# A helical minibinder on the surface of dihydroneopterin aldolase

The starting design is an 84-residue minibinder that lays two helices against 7,8-dihydroneopterin aldolase from Bacteroidota. The structures described here are predicted, and each effect on binding comes from a calculation on the interface rather than from an experiment.

Target sequence: MNKISIEGMVFYANHGFYEEENKIGGKFSVDLEFETRFESEASEKDNIDGTVNYEQVYAIVEGEMKITSKLLEHLAQRIIERMYKTFNNISNIRLKVSKLNPPLGGEVKAVSIILEK

Starting design: GDEDLSPEEKLEKRYKLLQRILILYSRQLKNDVKELAKLEAEKEDEEEEKNKKRDVAMYKIFIAKTIRLMKETIEEMKEVKARQ

The first helix reaches from target E20 and I24, in a short helix, to the target loop that includes N101 and P103. The second helix covers target Y12 and the stretch from K23 to K27. There, binder D55 forms a hydrogen bond with target Y12 and a salt bridge with target K27. Both helices touch target I24.

## The surface between target Y12 and I24

Trial 1 makes the change F62W in the second helix, where the phenylalanine rests on target Y12, I24, G25 and G26. Computed binding goes up, and the change is kept. W62 retains those contacts, reaches target K27 and forms a hydrogen bond to the backbone of target I24. Nearby, binder D55 now packs against target K27, and binder Y59 gains a hydrogen bond to target N101. Glycines leave the backbone accessible, which probably suits a broad, flat ring with an NH to donate.

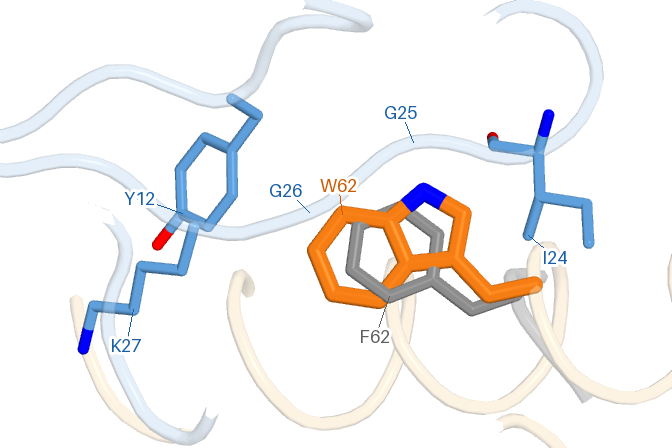
F62W beside target Y12 and I24 to K27, with the old side chain in gray, the new one in orange and target residues in blue. In every panel, a dashed line is a polar contact in that particular model; only those that persist from model to model count as bonds in the text.

Trial 2 tries W62M, replacing the ring that spans target Y12 and I24 to K27. Computed binding goes down, so tryptophan stays. Methionine still touches target Y12, I24 and G26, but loses G25, K27 and the hydrogen bond. A salt bridge from binder K38 to target E107 also disappears. A narrow, flexible chain seems to cover this surface less well.

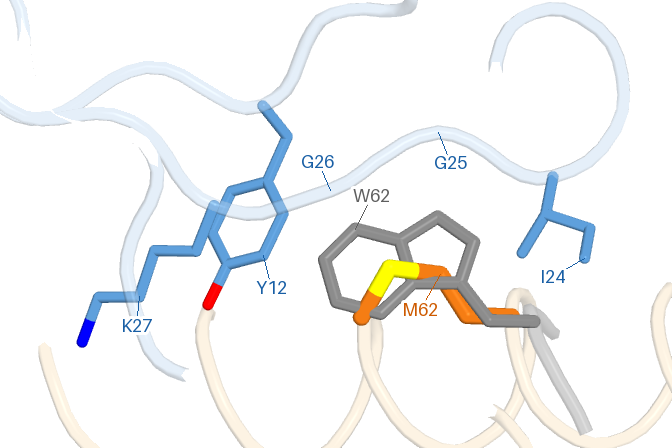
W62M with target Y12 and I24 to K27.

Trial 3 combines Q28L and W62R. Binder Q28, in the first helix, lies against target I24 and P103, while W62 covers the patch beside target Y12. Computed binding falls steeply, and neither change is kept. The prediction cannot place this variant reliably on the target, so there are no contacts to interpret, and the effects of the two changes cannot be separated.

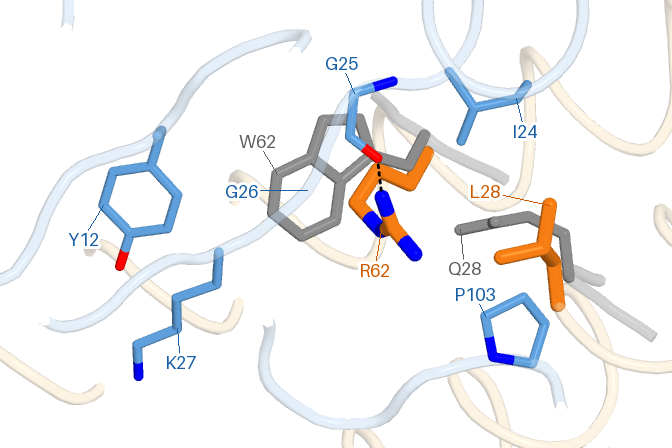
W62R and Q28L with target Y12, I24 to K27 and P103.

## Target Y18 and E20, the P103 loop and the helices around them

Trial 4 introduces L24R in the first helix, where leucine only grazes target Y18. Computed binding rises, making this the best design so far. The arginine lies against target Y18 and E20 and forms a salt bridge with the latter. Its length and positive charge probably let it use an acidic site that leucine could not.

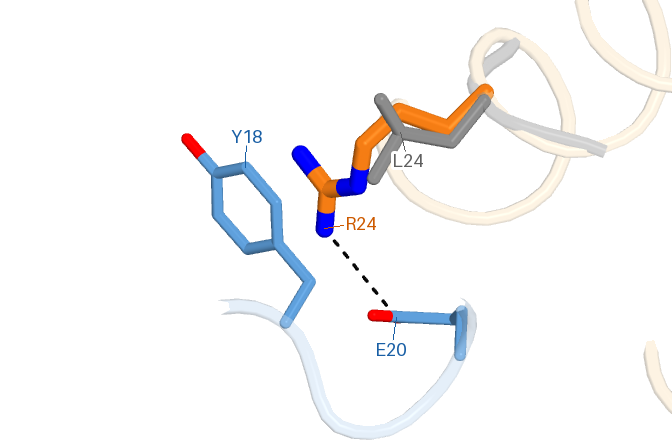
L24R beside target Y18 and E20.

Trial 5 pairs K16A with W62F. Binder K16, in the first helix, has no lasting target contact, whereas W62 sits on target Y12 and I24 to K27. The result is a large drop in computed binding, and the pair is discarded. A16 makes no steady contact either, and both F62 and binder D55 lack the earlier packing against target K27. The smaller ring is the likelier cause, in line with trial 1.

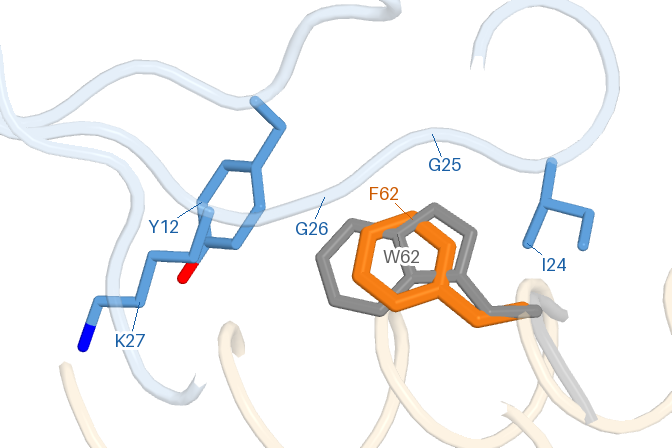
W62F with target Y12 and I24 to K27.

In trial 6, E75A removes a second-helix charge that has no regular partner on the target. Computed binding stays about the same, and the change is not adopted. Alanine does not engage the target either, which may explain the indifference.

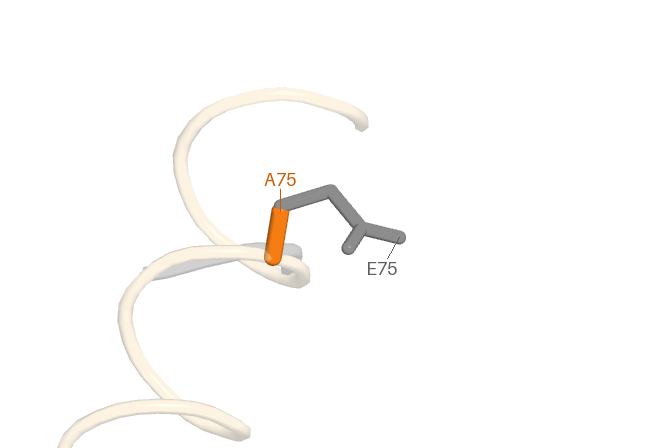
E75A, with no target residue close enough to draw.

Trial 7 makes R27Q in the first helix, where the arginine touches target G105. Computed binding hardly moves, and R27 is retained. Glutamine only brushes target P103 and G105, suggesting that the arginine's contact contributes little.

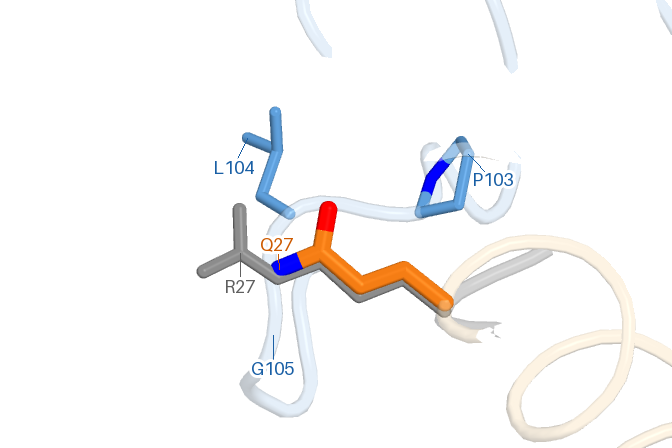
R27Q beside target P103, L104 and G105.

Trial 8 replaces the same arginine, next to target G105, with a shorter amide through R27N. Again computed binding is essentially level, and the design stays as it is. Asparagine skims target P103 and G105, so neither length nor charge appears important here.

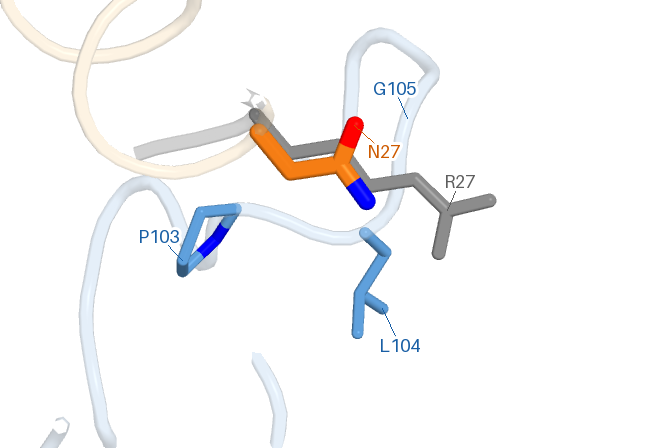
R27N beside target P103, L104 and G105.

Trial 9 joins A57V to W62F, both in the second helix. Binder A57 has no steady target contact, while W62 covers target Y12 and I24 to K27. Computed binding goes down sharply, and both changes are dropped. Valine finds no partner, and phenylalanine again misses target K27. The change shared with trial 5 is the probable cause. Since W62 shows no steady hydrogen bond in the best design so far, its advantage may lie largely in its breadth.

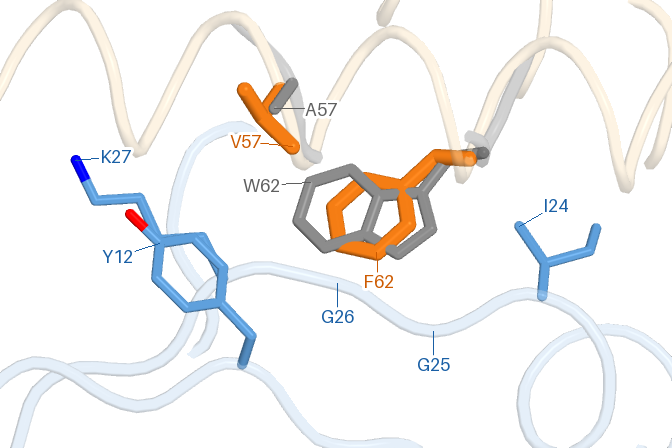
W62F and A57V with target Y12 and I24 to K27.

Trial 10 combines K16A in the first helix with E48A in the second. Neither original residue touches the target consistently. Computed binding goes up by a large margin, and both changes join F62W and L24R in the best design so far. The alanines make no steady contacts themselves, but the binder shifts on the target. Binder R14 now forms a salt bridge with target E20, and binder L17 meets target Y18. Binder R24 gives up those roles, and binder I21 leaves target E20. Removing the charges may favor this new seating indirectly, but the contacts do not show how, or which change matters more.

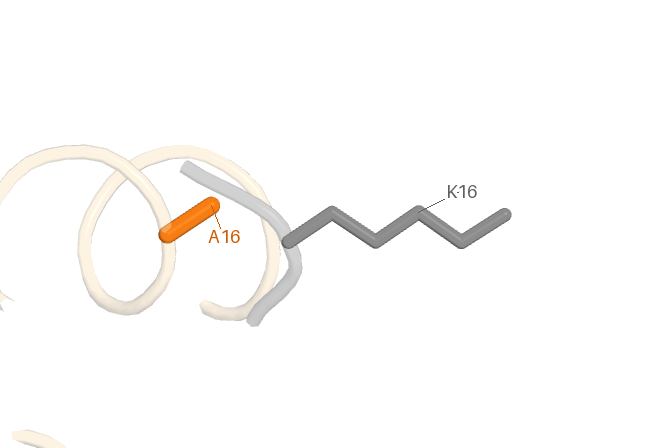
K16A, with the old binder laid onto the new pose and no target residue close enough to draw.

## The second helix along target K23, I24 and Y12

Trial 11 tests L69I, at a leucine resting on target K23 and I24. Computed binding falls a long way, and leucine stays. Isoleucine keeps only the contact with target K23. The pose also shifts, so that binder R14 and L17 leave target E20 and Y18, and binder R24 returns to them. Branching close to the backbone may prevent the side chain from reaching target I24.

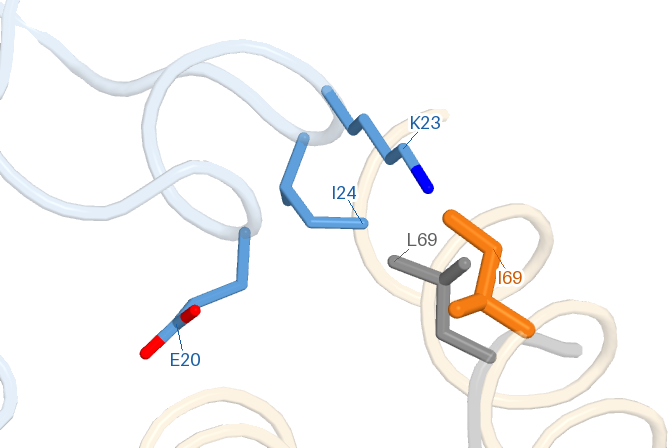
L69I with target E20, K23 and I24.

Trial 12 makes M58E, where methionine lies against target Y12. There is no appreciable change in computed binding, and M58 remains. Glutamate touches the same tyrosine, perhaps because its methylene groups supply enough surface for packing.

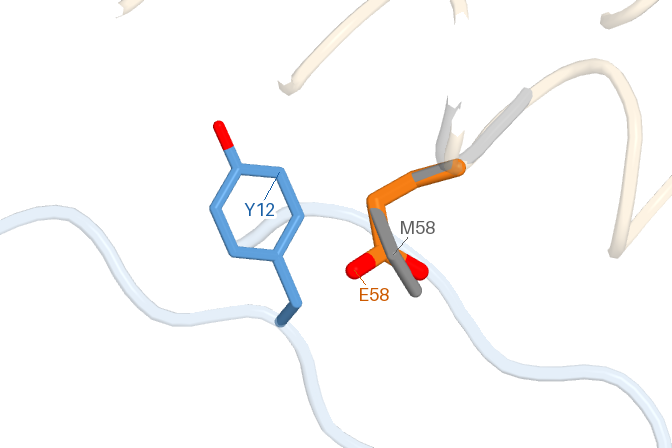
M58E beside target Y12.

In trial 13, K65L replaces a lysine that leans on target I24. Computed binding drops markedly, and the change is set aside. Leucine still touches target I24, but the binder moves, trading the contacts of its R14 and L17 for those of its I21 and R24 around target Y18 and E20. The long, unbranched lysine may fit the previous seating better, though the local contacts do not explain the size of the loss.

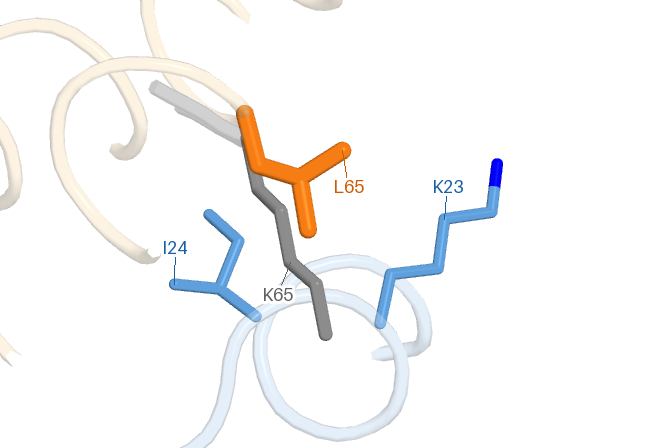
K65L beside target K23 and I24.

## Between target I24 and the N101 loop

Trial 14 brings together Q28S and L69F. In the best design so far, binder Q28 forms a hydrogen bond with target N101, and binder L69 touches target K23 and I24. Computed binding is much lower, so neither change is carried forward. Serine touches target P103 instead of N101, while phenylalanine keeps the leucine's partners. The pose shifts, and binder R14 and L17 disengage. The lost hydrogen bond, the bulkier ring or both could be responsible.

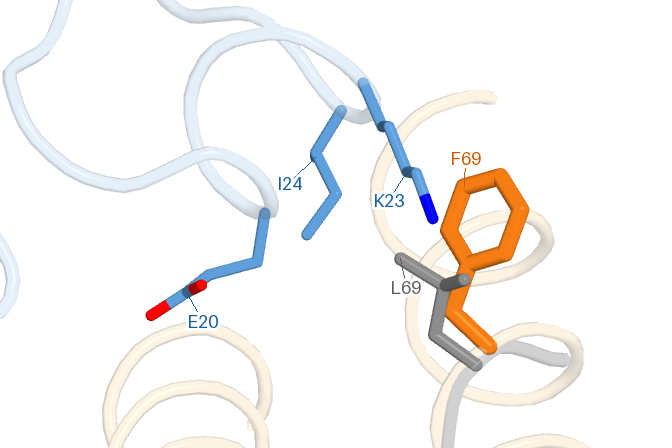
L69F with target E20, K23 and I24.

Trial 15 makes Q28F alone, replacing the amide bonded to target N101. A large fall in computed binding follows, and glutamine is retained. The ring contacts target E20, E21, I24 and P103, but the bond to N101 is gone, and a shift in pose removes the contacts of binder R14 and L17. Wider packing apparently cannot make up for these losses.

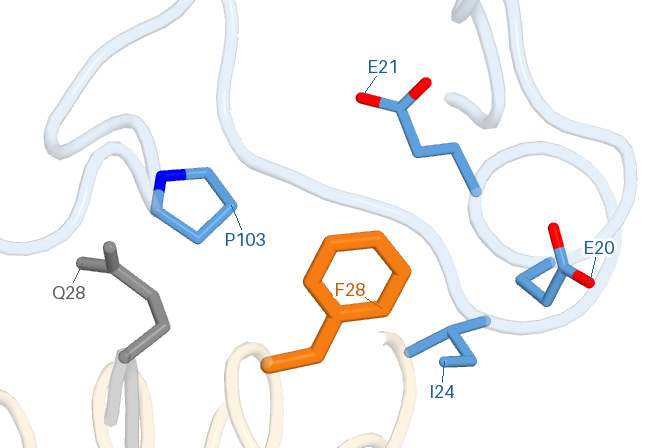
Q28F with target E20, E21, I24 and P103, the old binder laid onto the new pose.

Trial 16 tries Y25Q in the first helix, where tyrosine forms a hydrogen bond to the backbone of target G25. Computed binding goes down heavily, and tyrosine stays. Glutamine holds no steady contact, and the binder shifts, its R24 again replacing its R14 and L17 at target E20 and Y18. Although glutamine can form hydrogen bonds, it probably lacks the reach and rigidity for this one.

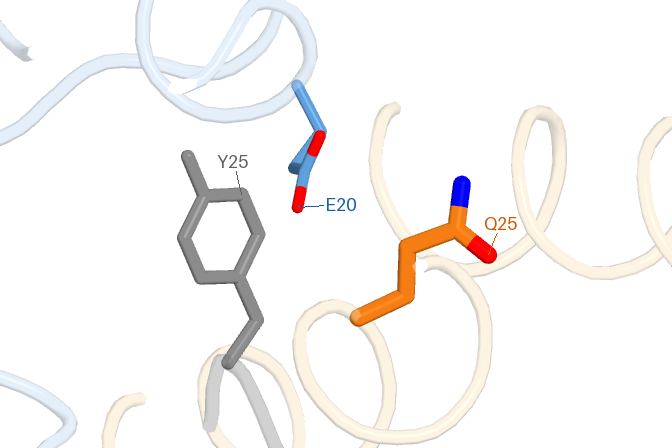
Y25Q with target E20, the old binder laid onto the new pose.

Trial 17 combines Q28D and W62I, at residues that form hydrogen bonds to target N101 and the backbone of target I24, respectively. Computed binding declines steeply, and the pair is rejected. Aspartate still touches target N101 and isoleucine still touches target Y12, I24 and G25, but both bonds vanish, along with coverage of target G26 and K27. Binder Y25 also loses its bond to target G25. Either change could plausibly be costly, and this trial does not separate them.

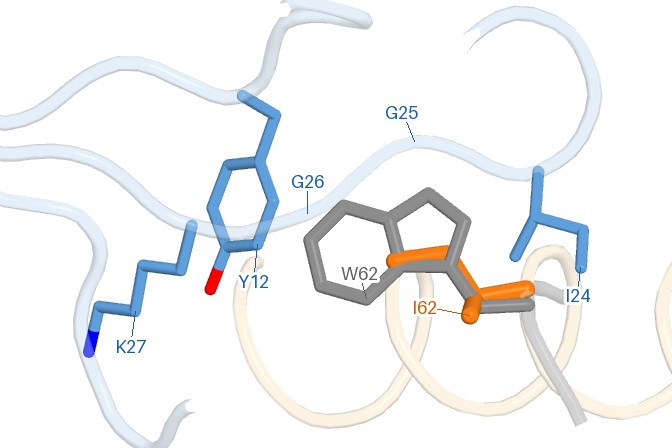
W62I with target Y12 and I24 to K27.

Trial 18 introduces I21Y in the first helix, where isoleucine sits against target I24 and P103. Computed binding is about unchanged, and I21 stays. Tyrosine preserves those contacts and adds hydrogen bonds to target E21 and K99, while binder R24 loses one to the backbone of target V108. That loss, together with the cost of removing water from polar groups, may cancel the gain.

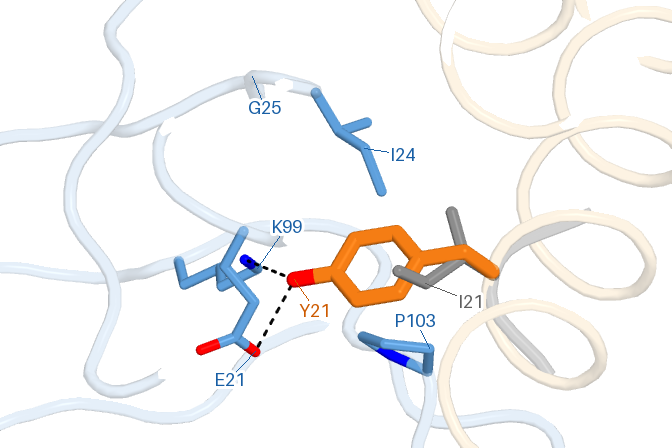
I21Y among target E21, I24, G25, K99 and P103.

## The interface as a whole

The best design overall comes from trial 10 and carries K16A, L24R, E48A and F62W. Its computed binding is far above that of the starting design, and its interface is predicted with confidence.

Final design: GDEDLSPEEKLEKRYALLQRILIRYSRQLKNDVKELAKLEAEKEDEEAEKNKKRDVAMYKIWIAKTIRLMKETIEEMKEVKARQ

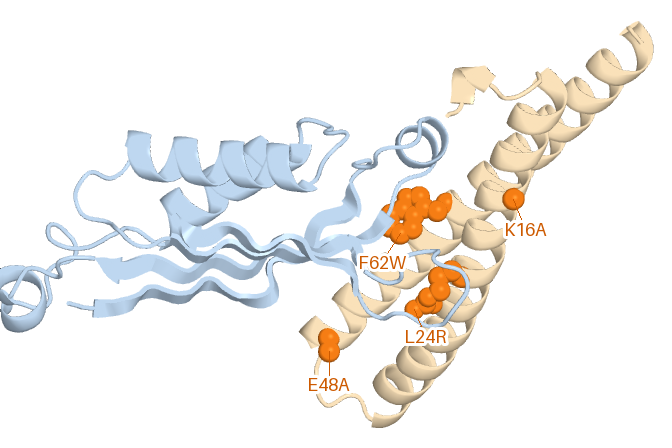
The final complex, with the target in pale blue, the binder in pale orange and side chains that differ from the start as orange spheres.

The predictions favor a broad aromatic side chain over target Y12 and I24 to K27. At binder position 62, tryptophan does better than phenylalanine or methionine. Around it, they favor binder K65 and L69 against target I24, and well-placed hydrogen bonds from binder Y25 to the target G25 backbone and from binder Q28 to target N101. Binder D55 links target Y12 and K27, although no trial tests it.

The favored pose puts a positive charge, binder R14, at target E20 and a hydrophobic side chain, binder L17, on target Y18. Binder R24 then lies along target N101, P103 and V108. This seating appears delicate: it arrives with two changes outside the contact surface and is lost with L69I, K65L, Q28F or Y25Q alone. Binder positions 21, 27, 58 and 75 tolerate the substitutions tried, without a gain in computed binding. The predictions argue against shrinking the ring at binder position 62, giving up the hydrogen bonds at 25 and 28, or assuming that any hydrophobic side chain will serve beside target I24.